# Designing a minibinder against a Runella PemK/MazF family toxin

The target is a type II toxin-antitoxin system PemK/MazF family toxin from Runella.

Target sequence: MKVNQRDVVFVHFHLPNGQFKPHPAVVISTNDLYEAEGIYYAVMLSTKQHNPDFMVTLVPNDFNYPTDTTSYAKCQLIIQLNDYDIIKRFGSIKAESLKLIIDKINEVVFGQG

Starting binder sequence: DKEIKKKVEEIKKEIKELKELLKDDEDAEKSLDFILEGFEEVIKIKKSEPIYEKLSKLAILVNAMSNDPDILPYVKFFIKDAKELIEEAKKLKQ

The two are predicted to dock like this:
């Protein structure tokens, strides 16, 4: 399934032991990357805020579809996906919400170098 | 057909577990009961690749929701997709 940046998706998550588990995620990679390489990068979503310093809170207003649930983007858990990993698309997050996720990734994954 | 019936029985089992998890959400319980009843129409259709593919994706989602709290908030999408599939099956009988 082809999807776009900011899409909220249900994906096959590949565990290190070779098994996989279906899980929700947000596509953070550009559409140009997909057109060039056939890949996506996404961050995993959780209903629990276990590691606040590594997470971005997504309240219902951050979504372009009806929801009453707060979710937490795990900016420390970035995964690579292809078309076959994506099971379903639920909708998207707002552009401002993506900016918060990208800024958090820069802060906690990459830092100052 | 036999594969559709088998997949529907798998989904119905997971819906019953999902109802227990959502027992305090009256609207979700009513929708799940409606879906359980509506799947009686789905098992009556002849084999259809589009229907079987949609059932397979529903089965993955409902199983995940029953086993992972992080997926439970997506029950409204399952309910919507299940209702749409039931309506599609009704049209195929006509």
């Amino acid at each position: 399934m082809k999807v776009n940046q900011r899409d909220v998706v249900f994906v096959h998550f590949h565990l290190p032991n070779g098994q996989f588990k279906p899980h929700p995620a947000v596509v953070i990679s550009t559409n140009d990357l997909y057109e060039a390489e056939g890949i996506y990068y996404a961050v995993m979503l959780s209903t629990k805020q276990h590691n606040p310093d590594f997470m971005v809170t997504l309240v219902p207003n951050d979504f372009n579809y009806p929801t009453d649930t707060t979710s937490y983007a795990k900016c420390q858990l970035i995964i690579q996906l292809n078309d076959y990993d994506i099971i379903k698309r639920f909708g998207s997050i707002k552009a401002e919400s993506l900016k918060l996720i990208i800024d958090k990734i820069n802060e906690v994954v990459f830092g100052q170098g | 057909d036999k594969e559709i019936k088998k997949k529907v029985e798998e989904i119905k089992k997971e819906i019953k577990e999902l109802k227990e998890l959502l027992k305090d959400d009256e609207d979700a319980e009513k929708s799940l009961d409606f879906i359980l009843e509506g799947f009686e129409e789905v098992i009556k259709i002849k084999k259809s690749e589009p229907i079987y593919e949609k059932l397979s994706k529903l089965a993955i989602l409902v199983n995940a929701m029953s086993n992972d709290p992080d997926i439970l908030p997506y029950v409204k999408f399952f309910i919507k997709d299940a209702k749409e599939l039931i309506e599609e099956a009704k049209k195929l009988k006509q």

Every structure and every effect on binding described here comes from computation rather than experiment.

## Helices 3 and 4 and the loop between them

The first step swaps L to M at position 61, A to L at position 64 and P to H at position 69 of the binder. This likely disfavors complex formation relative to the reference, the best design so far, which stays unchanged. In that design, binder L61 and A64 rest against target F10, while binder P69 grazes target T47. The variant cannot be placed reliably, so its contacts are unknown, but leucine may need more room than the aromatic ring leaves.

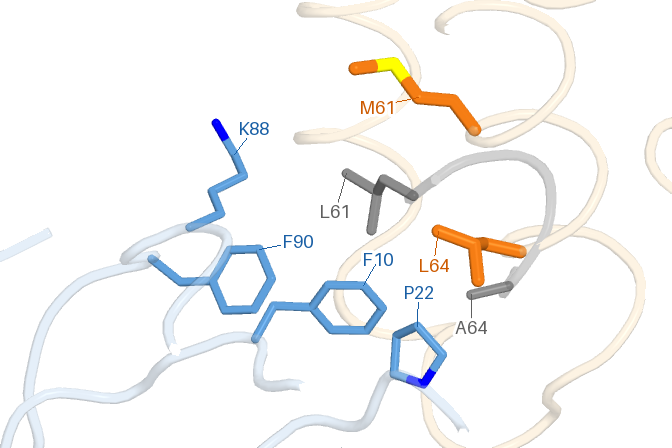
The swaps A to L at position 64 and L to M at position 61 near target F10, P22, K88 and F90, with old side chains gray, new ones orange and target residues blue. Throughout, dashed lines are the polar contacts of just the one model drawn; the text counts only contacts that most of the models share.

The next step combines I to L at position 60, D to N at position 70 and Y to L at position 74. Predicted affinity goes sharply down, and no dependable complex emerges. In the reference, binder I60 meets target F10 and P22, binder D70 hydrogen bonds to target H23, S46 and T47, and binder Y74 covers target P24 and F90. With all three sites altered, no single swap can be blamed.

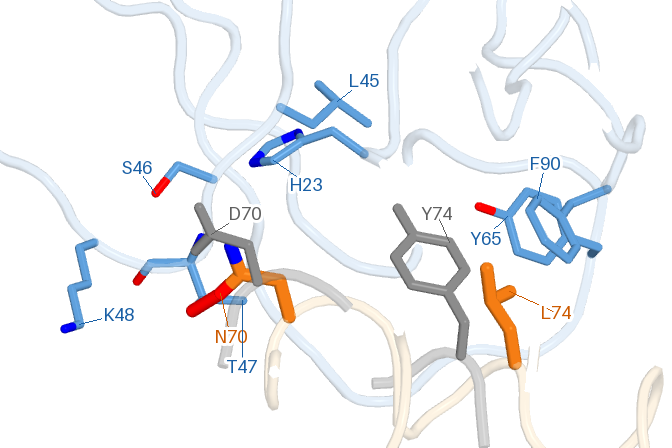
The swaps D to N at position 70 and Y to L at position 74, with target H23, S46, T47 and F90.

Four swaps follow: L to W at position 61, A to G at position 64, I to Y at position 71 and Y to E at position 74. The modelled grip on the target loosens greatly, leaving the binder's placement uncertain. The original binder residues together cover target F10, P24 and F90. Two larger rings could crowd this nonpolar patch, and glutamate would bring a charge to it.

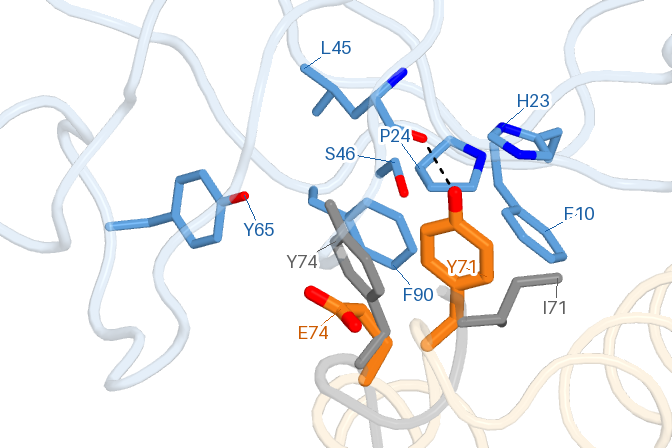
The swaps I to Y at position 71 and Y to E at position 74, with target F10, P24 and F90.

Around the binder's loop, a step swaps S to V at position 66, D to S at position 68, P to D at position 69 and P to T at position 73. According to the prediction, this variant binds better than the reference, and all four swaps carry forward. Binder position 66 stays out of contact, and position 68 gives up a salt bridge to target K21 and a hydrogen bond to target H23. Binder D69 only brushes target T47 and K48, while binder T73 keeps target T69 but loses T47. These contacts do not explain the gain, though removing two prolines may let the backbone settle more comfortably.

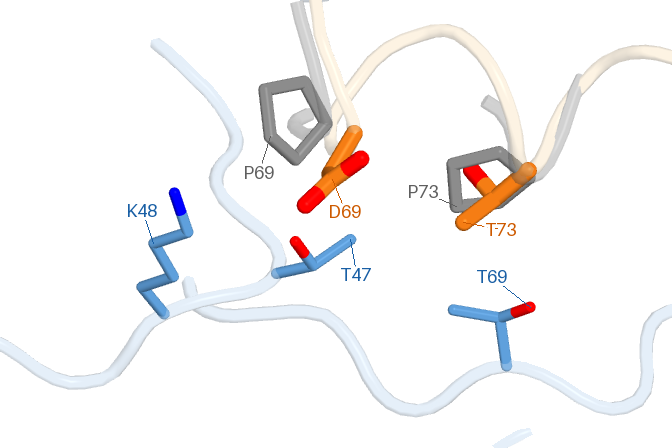
The swaps P to T at position 73 and P to D at position 69, with target T47, K48 and T69.

## The surface around target F10

Swapping I to L at position 11, A to G at position 64 and L to K at position 72 likely disfavors complex formation strongly. Of the original binder residues, only A64 touches the target steadily, at F10, and the variant yields no trustworthy arrangement. Position 11 lies in helix 1, so any effect there may act through the binder's own fold.

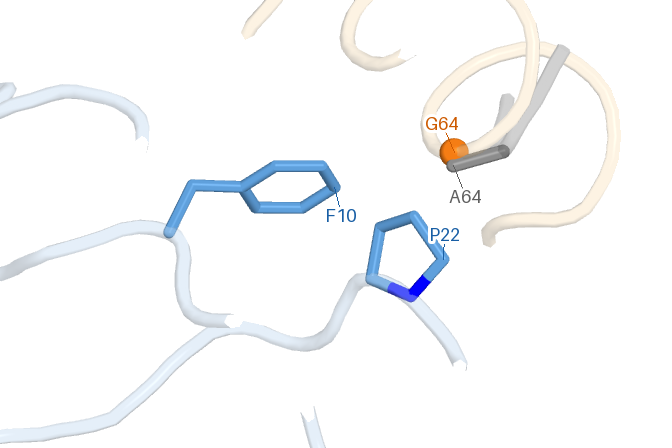
The swap A to G at position 64, with target F10 and P22.

Another step joins D to N at position 33, A to G at position 64, M to F at position 65 and T to K at position 73. Computed affinity falls steeply, and the geometry is unresolved. Binder D33 and M65 have no lasting target partner in the reference, whereas binder T73 lies against target T69. A long, charged lysine might suit that spot poorly, but the cause is not isolated.

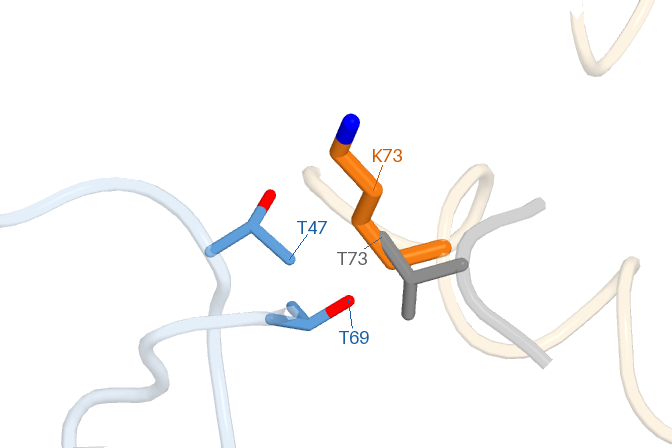
The swap T to K at position 73, with target T47 and T69.

The following step swaps A to G at position 64, M to I at position 65 and L to K at position 72. The predicted grip tightens greatly, and this variant becomes the reference. Binder G64 only skims target F10 and P22, binder I65 now presses against F10, and binder K72 has no regular partner. The binder also repositions: its I60 trades target P22 for I87, its L61 reaches target K88, its D69 hydrogen bonds to the backbone of target T47, and its D70 leaves target S46.

Glycine may make room for this seating while isoleucine takes over contact with the ring. Yet the same swaps at positions 64 and 72 fare badly alongside L11 and M65 in the binder, so their value seems to depend on context.

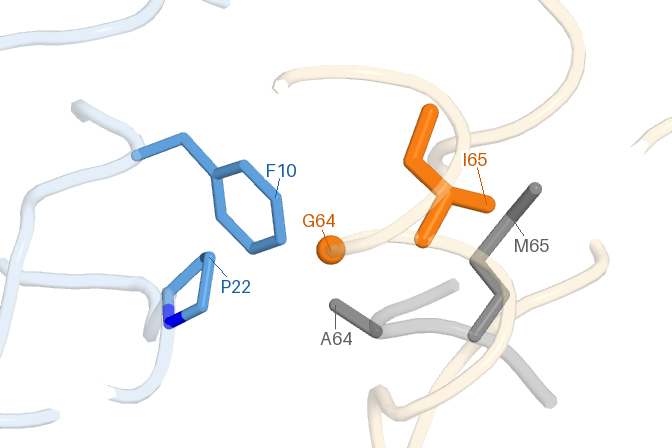
The swaps A to G at position 64 and M to I at position 65, with target F10 and P22.

## Target T47 and the strands bearing I87, K88 and F90

A step now swaps D to Y at position 69, Y to F at position 74 and F to L at position 77. According to the prediction, the variant binds far worse than the reference, with no credible docking. Binder D69 hydrogen bonds to target T47, an arrangement a bulky tyrosine is unlikely to copy. The other swaps remove a hydroxyl from the binder ring beside target P24 and F90, and shrink the side chain lying against target Y65, K88 and F90.

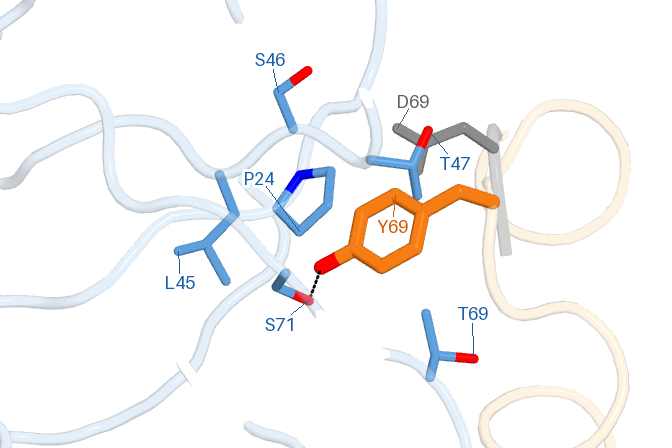
The swap D to Y at position 69, with target S46, T47 and T69.

Swapping L to K at position 61, N to E at position 67 and K to E at position 76 likely disfavors complex formation by a wide margin. Binder N67 and K76 make only glancing contact with target K21 and P66, respectively, but binder L61 sits against target F10 and K88. Although the variant has no reliable placement, lysine there would plausibly put a positive charge on a nonpolar surface and beside another lysine.

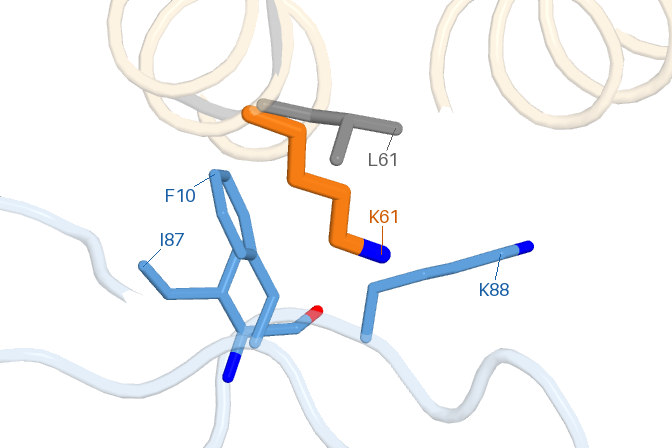
The swap L to K at position 61, overlaid on the reference pose, with target F10, I87 and K88.

Next come I to F at position 60, L to F at position 61 and D to A at position 70. Expected affinity drops sharply, and the model finds no convincing fit. Two adjacent rings may be too bulky where binder I60 and L61 meet target I87, F10 and K88. Alanine also cannot supply the side-chain hydrogen bonding available to binder D70, now paired with target T69.

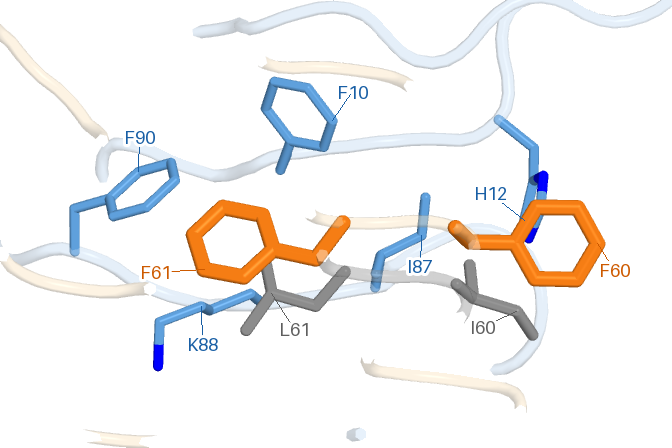
The swaps L to F at position 61 and I to F at position 60, with target F10, I87 and K88.

The next swaps are I to L at position 60, Y to F at position 74 and F to Y at position 77. The computed grip loosens greatly, and the binder's position becomes doubtful. The swaps merely alter branching beside target I87, remove a hydroxyl near target P24 and add one near target Y65 and K88. The old contacts do not explain so large a loss, which may reflect a need for precise shape.

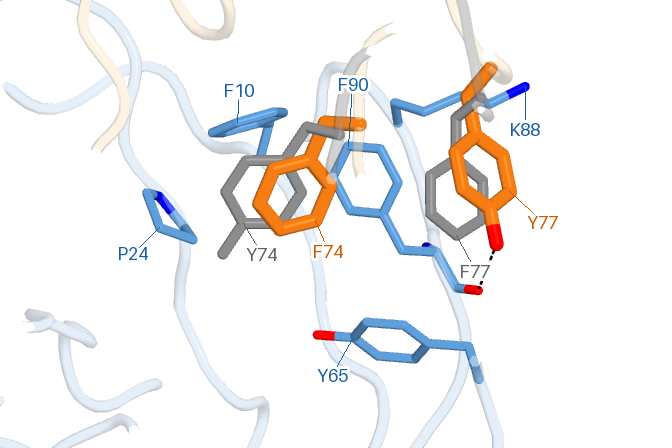
The swaps F to Y at position 77 and Y to F at position 74, with target P24, Y65, K88 and F90.

Another step swaps L to W at position 61, G to M at position 64, D to N at position 69 and D to Y at position 70. According to the prediction, it binds far worse than the reference and has no settled orientation. Two swaps add bulk facing target F10, and two alter the binder aspartates that hydrogen bond to target T47 and T69. Crowding and disturbed polar pairing are both plausible causes.

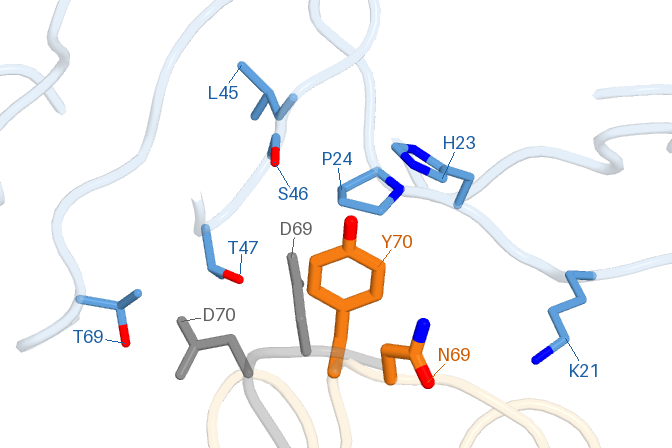
The swaps D to Y at position 70 and D to N at position 69, with target S46, T47 and T69.

Swapping I to N at position 65, D to A at position 69 and F to W at position 77 likely disfavors complex formation heavily. No dependable structure results. Asparagine makes a binder contact with target F10 polar, and alanine removes the carboxylate beside target T47. Tryptophan may also overfill the space that binder F77 occupies among target Y65, K88 and F90.

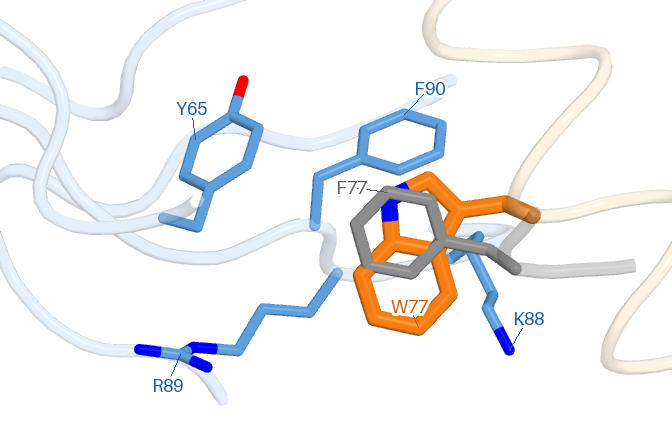
The swap F to W at position 77, with target Y65, K88 and F90.

A further step combines L to R at position 61, D to E at position 69 and F to Q at position 77. Predicted affinity goes far down, and the complex is poorly defined. Glutamate keeps the charge of binder D69 but may overreach its hydrogen bonds to target T47. Meanwhile, the two nonpolar binder residues touching target K88 become charged or polar.

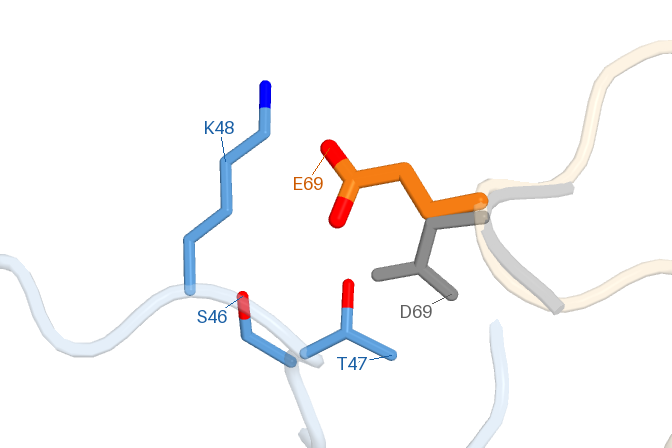
The swap D to E at position 69, overlaid on the reference pose, with target S46, T47 and K48.

## The target's loop at D68 and T69

This step swaps D to N at position 70, K to W at position 76 and L to I at position 85. The modelled grip tightens, and all three swaps enter the reference. Binder N70 keeps the hydrogen bond to target T69 and also lies against target T47. Binder W76 loses lysine's faint contact with target P66, and position 85 still has no target partner. Elsewhere, binder K72 gains a salt bridge to target D68.

A neutral amide may sit more easily than a carboxylate near this acidic target residue. The swap is not isolated, however, and it also belongs to a much poorer variant of the starting design.

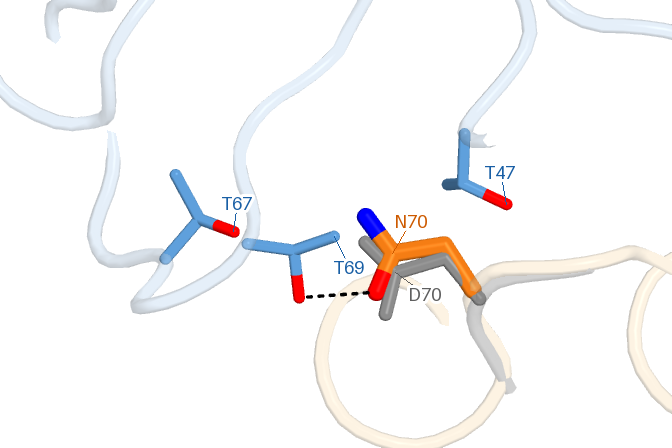
The swap D to N at position 70, with target T47, T67 and T69.

## Binder position 64 and the surrounding contacts

The next step swaps L to V at position 61, G to W at position 64 and D to F at position 69. According to the prediction, the variant binds far worse than the reference, without a reliable binding mode. Valine may be too short to span target F10, I87 and K88 as binder L61 now does. Tryptophan adds considerable bulk near target F10, and phenylalanine's side chain cannot hydrogen bond to target T47.

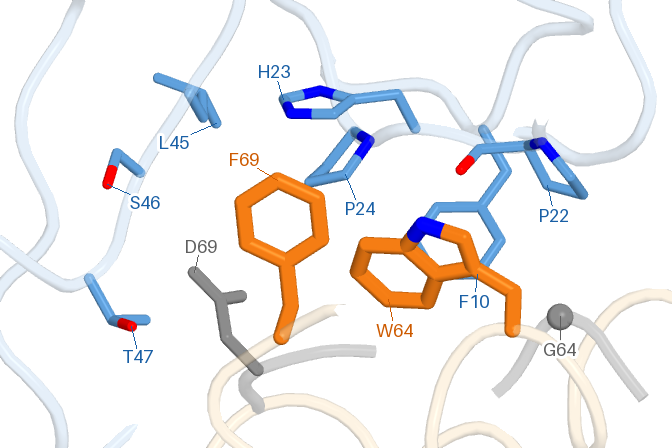
The swaps D to F at position 69 and G to W at position 64, with target F10, P22 and T47.

Swapping G to F at position 64, K to N at position 72 and D to E at position 81 likely disfavors complex formation strongly. Binder F64 nestles against target F10 and P24, and binder E81 preserves the salt bridge to target K88, but binder N72 loses the one to target D68.

Binder K57 picks up target I87, while binder I60 leaves it for target F10 and P22. Binder L61 loses target K88, and binder D69 loses its hydrogen bond to the backbone of target T47. This largely reverses the contacts gained in the earlier repositioning, suggesting that the new ring wedges the binder out of its preferred seat.

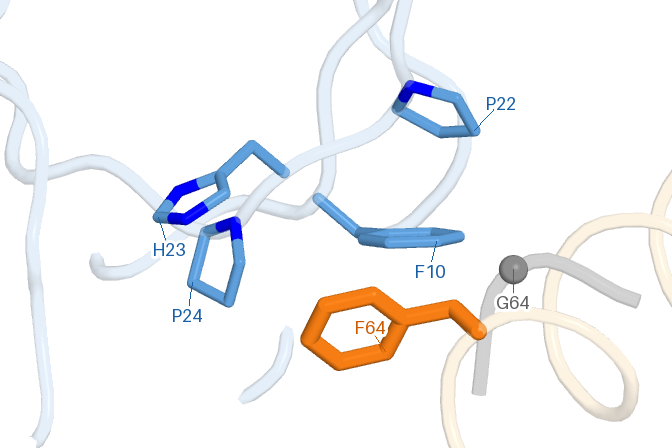
The swap G to F at position 64, with target F10, P22 and P24.

Another step brings I to G at position 60, I to V at position 65, S to V at position 68 and F to Q at position 77. Expected affinity falls sharply, and no clear placement emerges. Binder I65 and S68 only graze target F10 in the current reference. The loss may owe more to removing the side chain against target I87 and the ring against target Y65, K88 and F90.

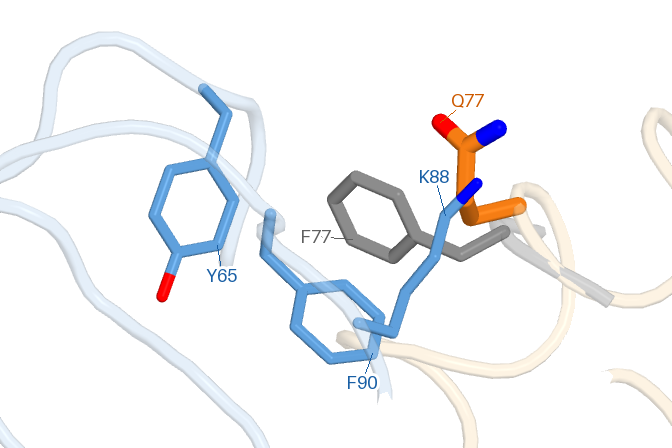
The swap F to Q at position 77, with target Y65, K88 and F90.

A step then swaps G to T at position 64, I to L at position 65, S to G at position 68 and D to I at position 81. The predicted grip loosens greatly, and the interface cannot be modelled with confidence. The first three binder positions lightly touch target F10, where branched threonine may crowd the approach. Isoleucine cannot maintain binder D81's salt bridge to target K88.

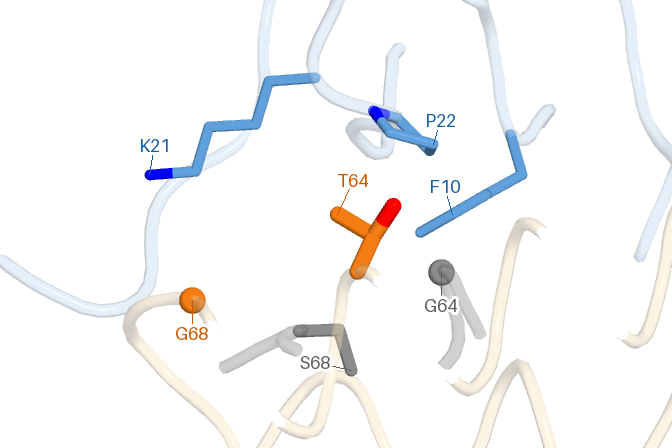
The swaps G to T at position 64 and S to G at position 68, with target F10, K21 and P22.

## What the target asks of a binder

The best design overall is the reference established by the swaps at positions 70, 76 and 85. It is predicted to bind far better than the starting design, through a confidently modelled interface. Its changed residues are G64, I65, V66, S68, D69, N70, K72, T73, W76 and I85.

Final binder sequence: DKEIKKKVEEIKKEIKELKELLKDDEDAEKSLDFILEGFEEVIKIKKSEPIYEKLSKLAILVNGIVNSDNIKTYVWFFIKDAKEIIEEAKKLKQ

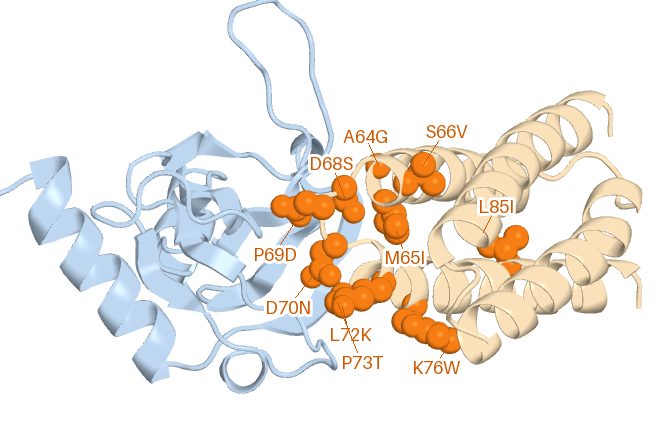
The whole final complex, with the target pale blue, the binder pale orange and side chains that differ from the start as orange spheres.

Because every step combines swaps, preferences at single positions remain inferences. On helix 3, the predictions favor medium aliphatic side chains: binder I60 against target I87, and binder L61 across target F10, I87 and K88. Beside target F10, they favor glycine at binder position 64 together with isoleucine at position 65.

In the binder's loop, they favor short polar side chains, with D69 hydrogen bonding to target T47 and N70 to target T69. On helix 4, binder T73 touches target Y65 and hydrogen bonds to target T67. Binder Y74 supplies a ring against target P24 and F90, and binder F77 another against target Y65, K88 and F90. Salt bridges join binder K72 to target D68 and binder D81 to target K88.

The predictions argue against bulk at binder position 64, large rings or charges at position 61, and loss of the aspartate at position 69. They also discourage replacing binder I60, Y74 or F77, since even variants with close chemical relatives at those positions fare far worse.